Designing a minibinder for a Flavobacteriaceae SPOR domain protein

How can a small protein grip a surface made largely of charged side chains? This site, on a SPOR domain-containing protein from Flavobacteriaceae, offers two arginines, a lysine, an aspartate and a leucine on a helix, with a tyrosine and a threonine in nearby loops. Water already solvates charged groups well, so a binder must repay the cost of displacing it.

Target sequence: MNKNDTDSDRYKVQIYSGNRSGAYDAQEEFSSSFGNWDPSMQYETPNFKIWAGNFRTRLEADRALKKIKKKFPNAFIFKPKKS

Starting binder, 94 residues: SNAALAKAQLKVADKFLERLEALVKGYPDAEKLVRELRRLRREAAKAGTPAAMERLMISFESRLDSIKRNVDKKTASRIQNAFDNATTAFVDLE

The predicted pose of the binder on its target:
Amino acid sequence: MNKNDTDSDRYKVQIYSGNRSGAYDAQEEFSSSFGNWDPSMQYETPNFKIWAGNFRTRLEADRALKKIKKKFPNAFIFKPKKS
Amino acid sequence: SNAALAKAQLKVADKFLERLEALVKGYPDAEKLVRELRRLRREAAKAGTPAAMERLMISFESRLDSIKRNVDKKTASRIQNAFDNATTAFVDLE
Repeated sequence: MNKNDTDSDRYKVQIYSGNRSGAYDAQEEFSSSFGNWDPSMQYETPNFKIWAGNFRTRLEADRALKKIKKKFPNAFIFKPKKS
Repeated sequence: SNAALAKAQLKVADKFLERLEALVKGYPDAEKLVRELRRLRREAAKAGTPAAMERLMISFESRLDSIKRNVDKKTASRIQNAFDNATTAFVDLE
């Protein structure tokens, strides 16, 4: 069994930041290109952002990022803030 | 082969450890923590499998924050960048 870390200790991949319609387009493109890593929309003023995945280790996130970058070249790994 | 992959993976881990040792030089508490990583590296090398090398990288990650807390902010950022580069290189071997 893995550690009982909270979701706030996980890595995510940001694939888009911009206006709302662009975020919806990116989310749809992601979902059509990848069958996992469920994309979600977040609003961080002034941008709408799309975050994909929920990785326990940096290594897992890097494996995903390598694949995601083929479609989303500016994607990057980060950890969301806890609060 | 698995042995060839594990050897290449270990080389990535060693390059990271060499960089990390250089970065923590002069920070005694961080140096102590990095010596623990060297012990883990020696154990992984005895196993000599890709699974052991993956476990090694995960164990480095689990100890990284402790090491970073024992150096200044500039050095902590350089440590993180070195680790991120190491995981990229590790994945590229796969």

The starting binder meets the target with helices 3 and 4 and its C-terminal residue. Every structure and outcome here comes from a computer prediction, with nothing measured in a lab. Each trial makes swaps in the template, meaning the best design so far, and is compared with it. Residues belong to the binder unless marked as the target's.

1. What does Thr87Ser in helix 4 do? Prediction: It comes out ahead and becomes the template. Serine, like threonine, rests against target Arg58 and hydrogen-bonds to target Asp62. The methyl group appears dispensable, though the unchanged contacts do not explain the gain.

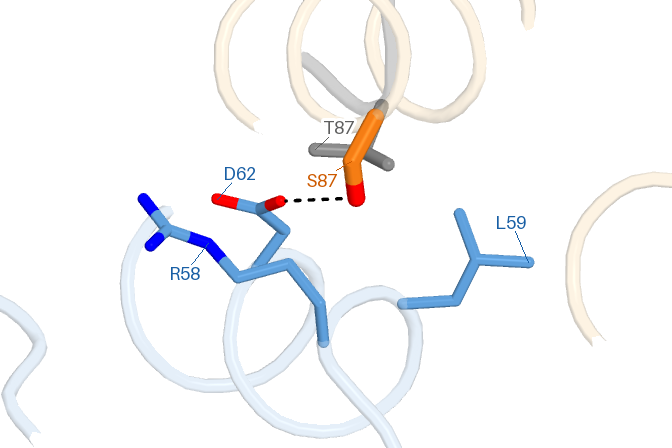
Thr87Ser, with the old side chain in gray, the new one in orange, and target Arg58, Leu59 and Asp62 in blue. These views use one predicted model apiece and draw its polar contacts as dashes; the discussion ignores those that don't recur across predictions.

2. What about Ser87Val at the same position? Prediction: The swap is computed to be unfavorable, so serine stays. Valine touches target Arg58, Leu59 and Asp62 but cannot make the hydrogen bond to Asp62. Covering a carboxylate without giving it a polar partner probably costs more than the added packing returns.

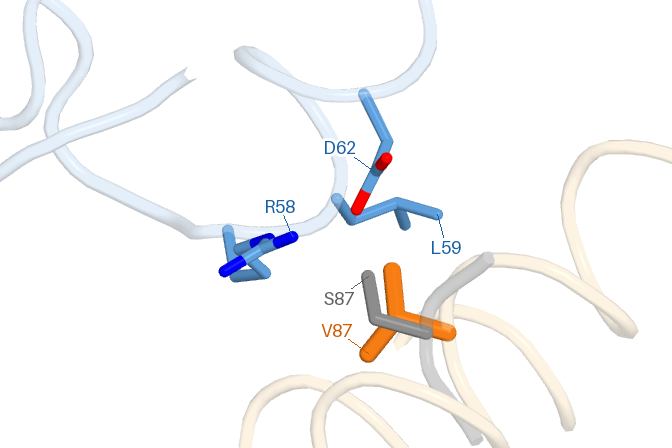
Ser87Val beside target Arg58, Leu59 and Asp62.

3. How do Lys15Ser, Lys32Ala and Ile79Val fare together? Prediction: They are predicted to be harmless, but bring no gain and are not kept. These positions, in helices 1, 2 and 4 respectively, have no lasting contact with the target before or after.

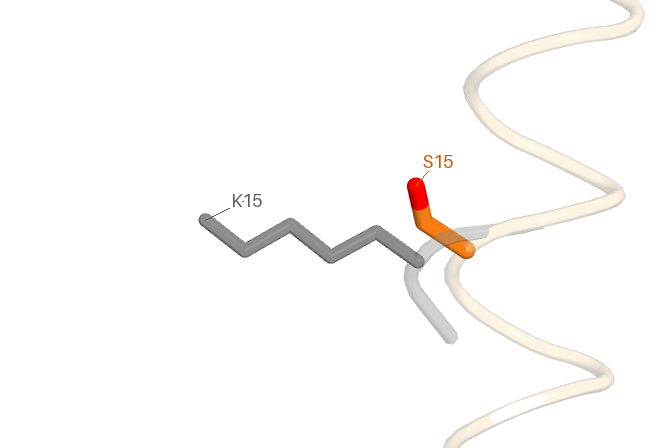
Lys15Ser, with no target residue near enough to draw.

4. What if Lys15Ser is combined with Leu37Met and Asp72Ser? Prediction: Computed affinity stays about level, and the template stands. Like position 15, position 37 in helix 2 and position 72 in a loop do not steadily engage the target with either side chain.

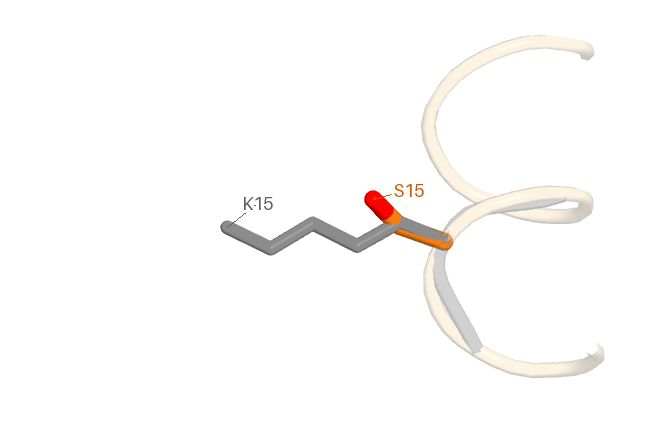
Lys15Ser, with the old binder laid onto the new pose and no target residue within drawing range.

5. What follows from Val71Thr, in the loop between helices 3 and 4? Prediction: The design comes out far behind and is dropped. Neither residue makes steady contact with the target, yet the binder docks differently. Replacing a methyl with a hydroxyl may disturb how the loop positions the two binding helices, but direct contacts offer no explanation.

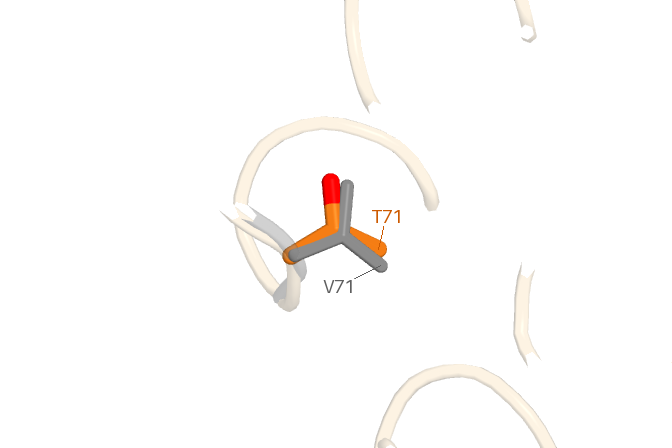
Val71Thr, with the old binder laid onto the new pose and no target residue close enough to show.

6. How does the template respond to Glu54Leu, Phe83Pro and Phe90Leu? Prediction: The set is predicted to destabilize the complex severely and is discarded. In the template, Glu54 in helix 3 forms a salt bridge with target Arg63, while Phe83 and Phe90 in helix 4 lie against target Arg58 and Leu59 respectively. The variant cannot be placed reliably on the target. The lost charge, the lost rings or a proline within a helix could each be responsible.

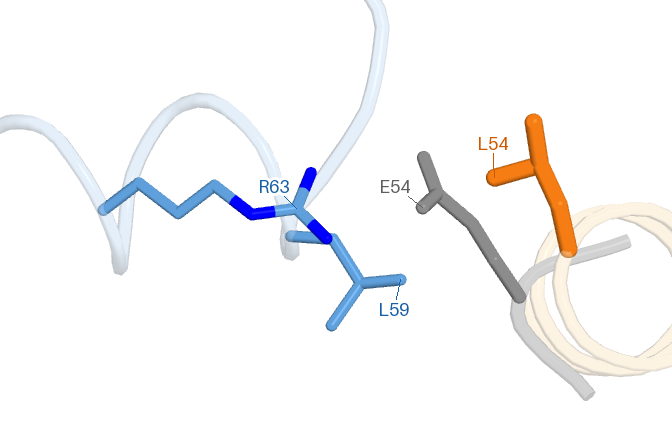
Glu54Leu near target Leu59 and Arg63, with the variant laid onto the earlier pose.

7. What does Lys15Ser do alone? Prediction: It is computed to be neutral, and lysine stays. Neither side chain holds a contact with the target, in keeping with trials 3 and 4.

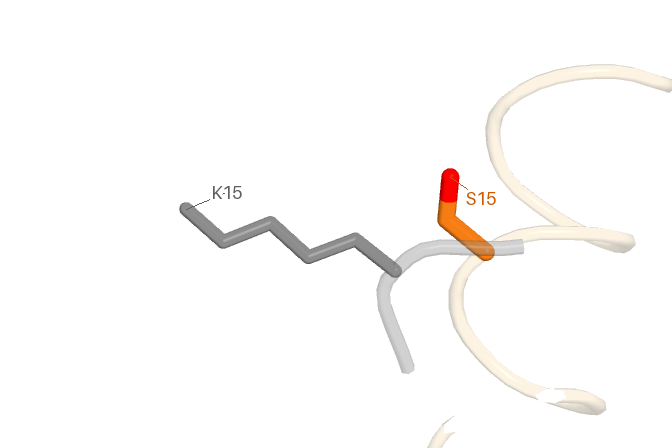
Lys15Ser, with no target residue close enough to appear.

8. What is the effect of Glu94Met at the C-terminus? Prediction: Modelled affinity falls sharply, so glutamate remains. Its salt bridge with target Arg63 is lost, and methionine only grazes target Lys66. Ile58 in helix 3 also loses contact with target Thr57, which suggests that the terminal charge pair helps seat the binder as a whole.

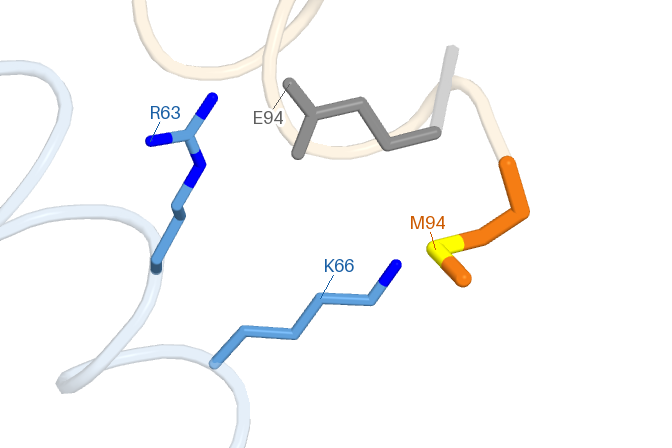
Glu94Met with target Arg63 and Lys66.

9. Where do Phe83Ala, Asp92Glu and Glu94Asp leave the design? Prediction: It comes out far behind and is set aside. Alanine gives up the ring's contact with target Arg58. Position 92 in helix 4 only brushes target Lys66 with either acid, and Asp94 keeps the salt bridge to target Arg63. New hydrogen bonds involving backbone atoms form with target Lys66 and Leu59, but Ile58 leaves target Thr57 and Glu61 loses its hydrogen bond to target Tyr11. The missing ring is a plausible cause, although no swap is isolated here.

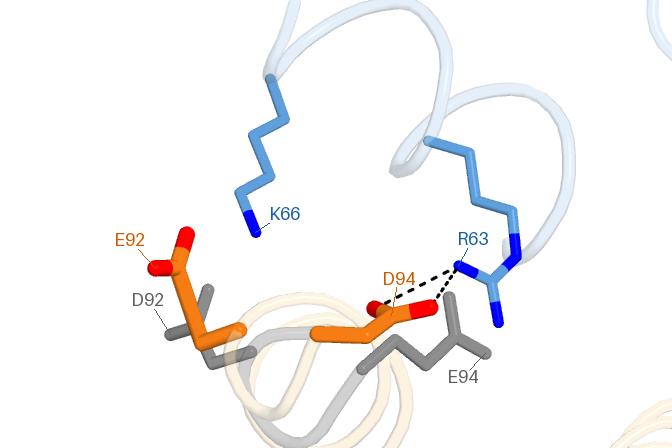
Glu94Asp and Asp92Glu with target Arg63 and Lys66.

10. What happens with Glu54Lys, Asp84Arg and Val91Ile? Prediction: The combination is computed to be highly unfavorable and is not kept. In the template, Glu54 pairs with target Arg63, Asp84 pairs with target Arg58, and Val91 sits against target Asp62 and Arg63. The variant has no dependable binding arrangement. Two new positive charges probably repel the arginines, and the part played by isoleucine cannot be separated out.

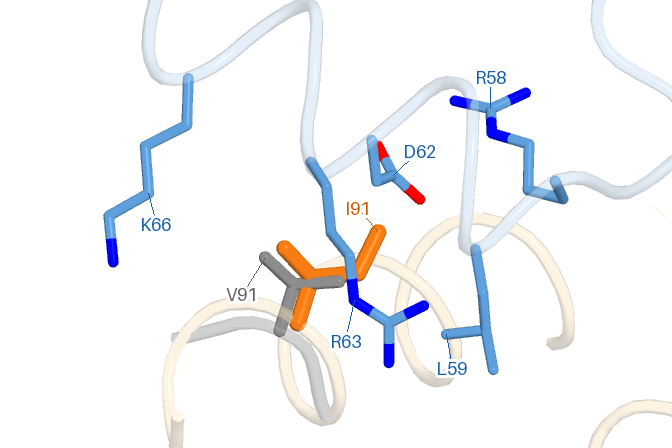
Val91Ile among target Arg58, Leu59, Asp62, Arg63 and Lys66, with the variant laid onto the earlier pose.

11. How does Val91Phe in helix 4 fare? Prediction: Expected affinity falls steeply, and valine stays. The ring keeps contact with target Asp62 and Arg63 and reaches target Leu59, as Met57, Ile58 and Glu61 now do too. However, Ile58 parts from target Thr57, Phe83 parts from target Arg58, and Glu61 no longer hydrogen-bonds to target Tyr11. The extra bulk seems to shift the binder, trading established contacts for less useful ones.

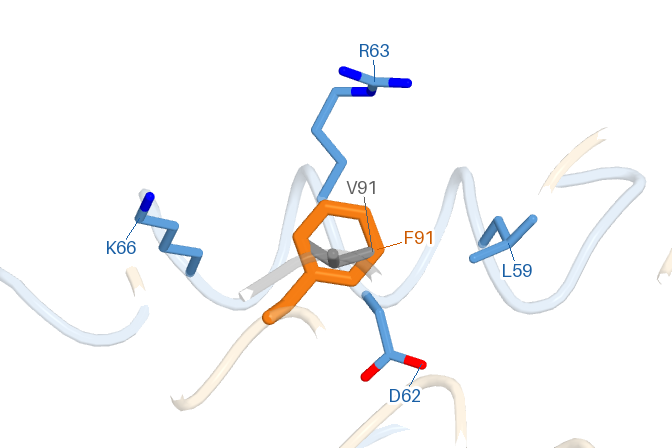
Val91Phe with target Leu59, Asp62, Arg63 and Lys66.

12. What do Ala13Val, Leu37Met and Phe83Tyr do together? Prediction: They are predicted to stabilize the complex, and all three enter the template. Positions 13 and 37, in helices 1 and 2, make no steady target contact, while tyrosine lies against target Arg58 as phenylalanine did. Its electron-rich ring and hydroxyl may suit arginine better, but the gain belongs to the set, since the other swaps could act through the binder's fold.

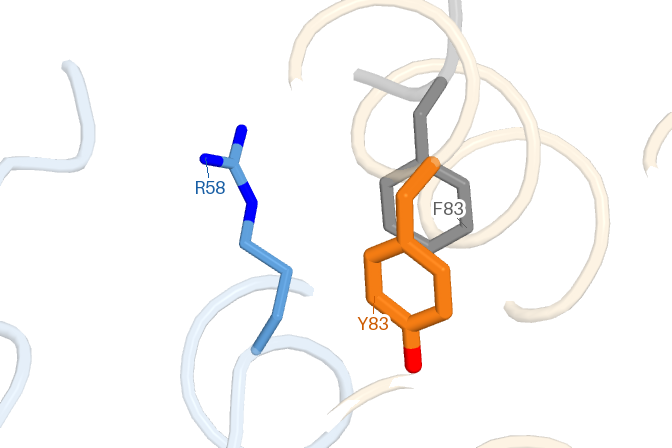
Phe83Tyr beside target Arg58.

13. What results from Met37Leu, Tyr83Phe and Ser87Thr? Prediction: This design comes out far behind, and the template holds. Position 37 stays out of the interface, and position 83 still meets target Arg58. Threonine keeps the hydrogen bond to target Asp62 and adds contact with target Arg58 and Leu59, so no lost contact explains the drop. The variant is simply the starting binder plus Val13, so that valine alone cannot sustain the gains.

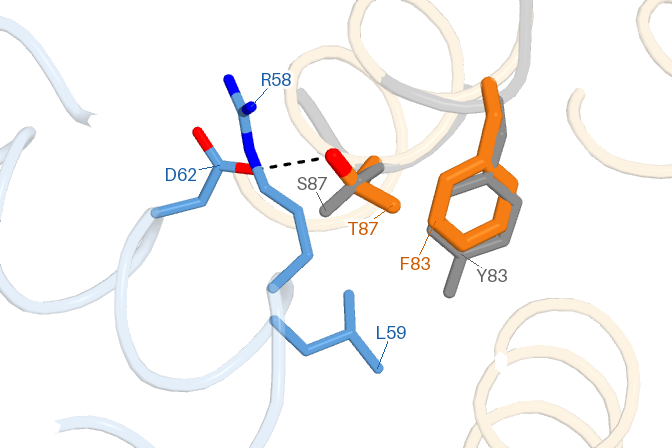
Ser87Thr and Tyr83Phe with target Arg58, Leu59 and Asp62.

14. What does Ala3Asn in helix 1 do? Prediction: It is predicted to be harmless but no improvement, so alanine stays. Neither residue settles against the target.

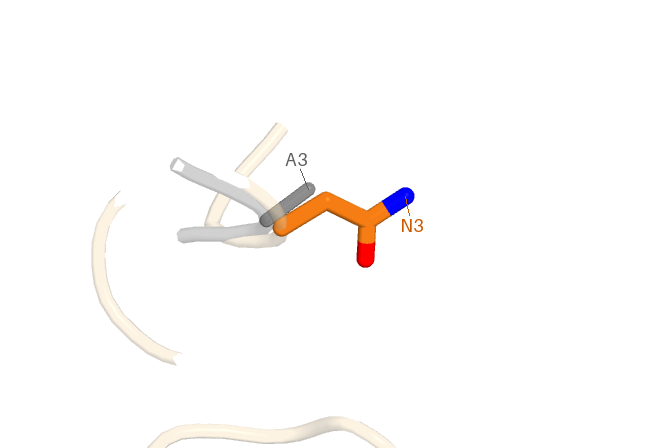
Ala3Asn, with no target residue near enough to draw.

15. How do Ile58Leu, Glu61Asp and Glu94Val affect the complex? Prediction: They are predicted to destabilize it greatly and are rejected. Glu61 in helix 3 lies against target Tyr11, Thr57 and Arg58, hydrogen-bonding to the tyrosine and to the arginine's backbone. The shorter aspartate keeps only the backbone bond, which suggests that reach matters here. Leu58 retains target Thr57 and adds target Leu59, while Val94 forfeits the salt bridge to target Arg63. Given trial 8, that last loss could account for much of the drop.

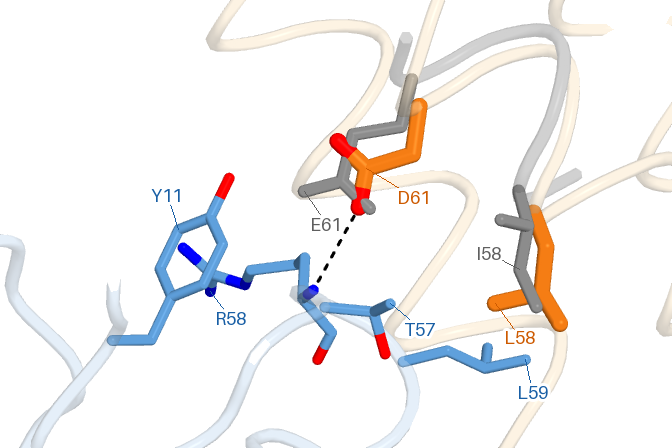
Glu61Asp and Ile58Leu with target Tyr11, Thr57, Arg58 and Leu59.

16. What about Glu54Leu, Ser87Asp and Asp92Glu? Prediction: The set is predicted to be very harmful and is dropped. No trustworthy docked structure emerges. Leucine cannot form the salt bridge to target Arg63, and Asp87 would face target Asp62 with a like charge where serine offered a hydrogen bond. Either seems a likelier cause than the swap at position 92, which hardly touches target Lys66 in the template.

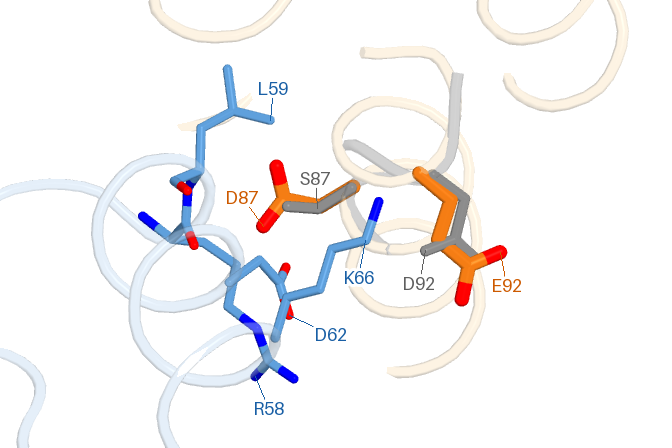
Ser87Asp and Asp92Glu near target Arg58, Leu59, Asp62 and Lys66, with the variant laid onto the earlier pose.

17. What is the effect of Phe90Val in helix 4? Prediction: Computed affinity falls, and phenylalanine is retained. Valine still touches target Leu59, and Thr88 and Val91 gain backbone hydrogen bonds to target Asp62 and Lys66 respectively, but Glu61 no longer rests against target Tyr11. The smaller side chain probably covers the leucine less fully and lets the binder shift.

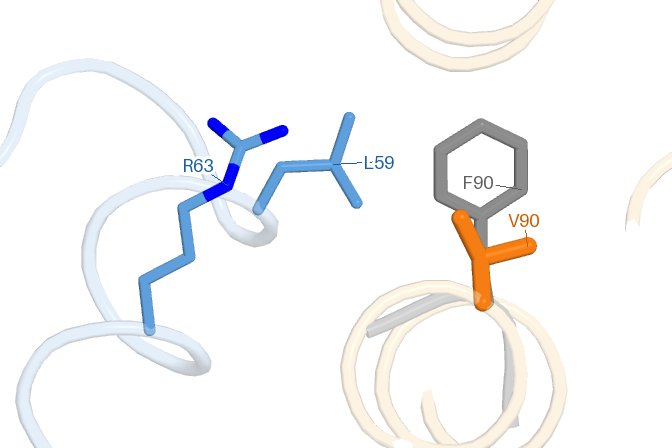
Phe90Val with target Leu59 and Arg63.

18. How does Tyr83Thr fare? Prediction: It is computed to be strongly unfavorable, so tyrosine stays. Without the ring that lay against target Arg58, the binder's placement becomes uncertain. A hydroxyl alone seems no substitute for a broad aromatic face, and threonine may also suit the helix less well.

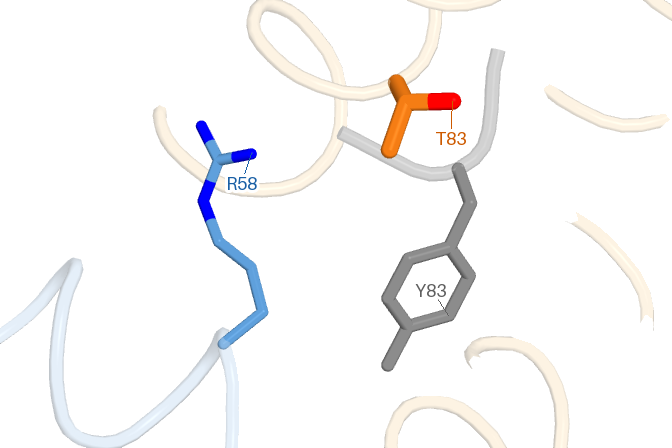
Tyr83Thr beside target Arg58.

19. What does Glu54Leu do alone? Prediction: Modelled affinity falls a long way, and the template is unchanged. The salt bridge with target Arg63 gives way to glancing contact with that arginine and target Leu59. Leucine apparently finds too little packing to replace the charge pair, so this swap may have contributed heavily in trials 6 and 16.

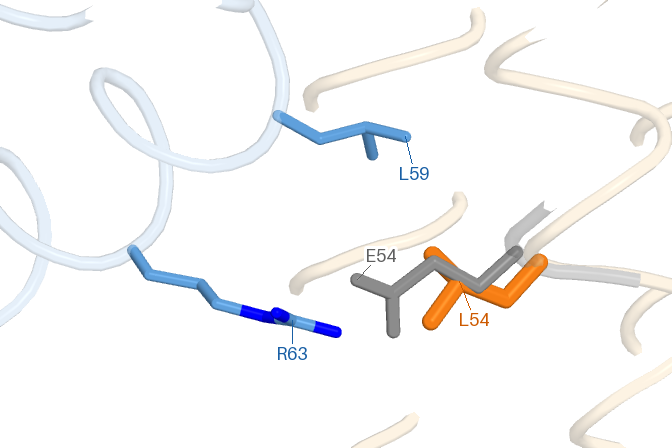
Glu54Leu with target Leu59 and Arg63.

The best design overall comes from trial 12. It carries Ala13Val, Leu37Met, Phe83Tyr and Thr87Ser, comes out far ahead of the starting binder in the prediction, and has a confidently modelled interface.

Final binder: SNAALAKAQLKVVDKFLERLEALVKGYPDAEKLVREMRRLRREAAKAGTPAAMERLMISFESRLDSIKRNVDKKTASRIQNAYDNASTAFVDLE

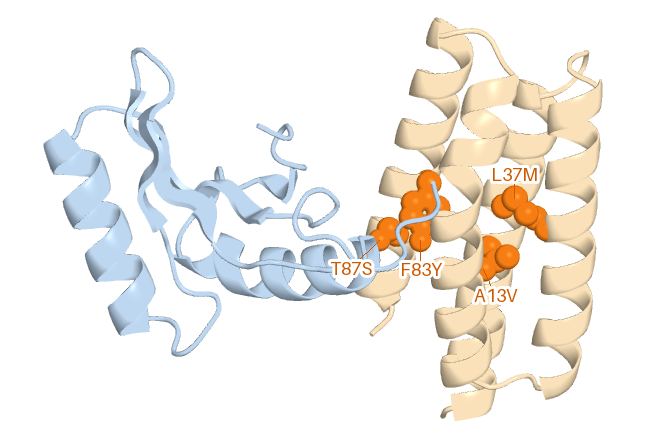
The final complex, with the target in pale blue, the binder in pale orange and the side chains that differ from the start as orange spheres.

The predictions favor a binder that meets the target's arginines with acids. Glu54 and Glu94 both pair with target Arg63, and a nonpolar swap at either is very costly on its own. Target Arg58 takes a salt bridge from Asp84 and an aromatic ring at position 83, tyrosine in the best design. Glu61 reaches target Tyr11, while Ile58 covers target Thr57, though positions 58, 61 and 84 were changed only alongside others.

Along helix 4, the predictions favor a small hydroxyl at position 87 for target Asp62, a large hydrophobic ring at 90 for target Leu59, and a compact valine at 91. They argue against removing or reversing the salt-bridging charges, losing the ring at 83, putting valine at 87 or crowding 91 with phenylalanine, even when new contacts appear. Several positions outside the interface tolerate change, but the predictions favor keeping Val71 in the loop between the binding helices.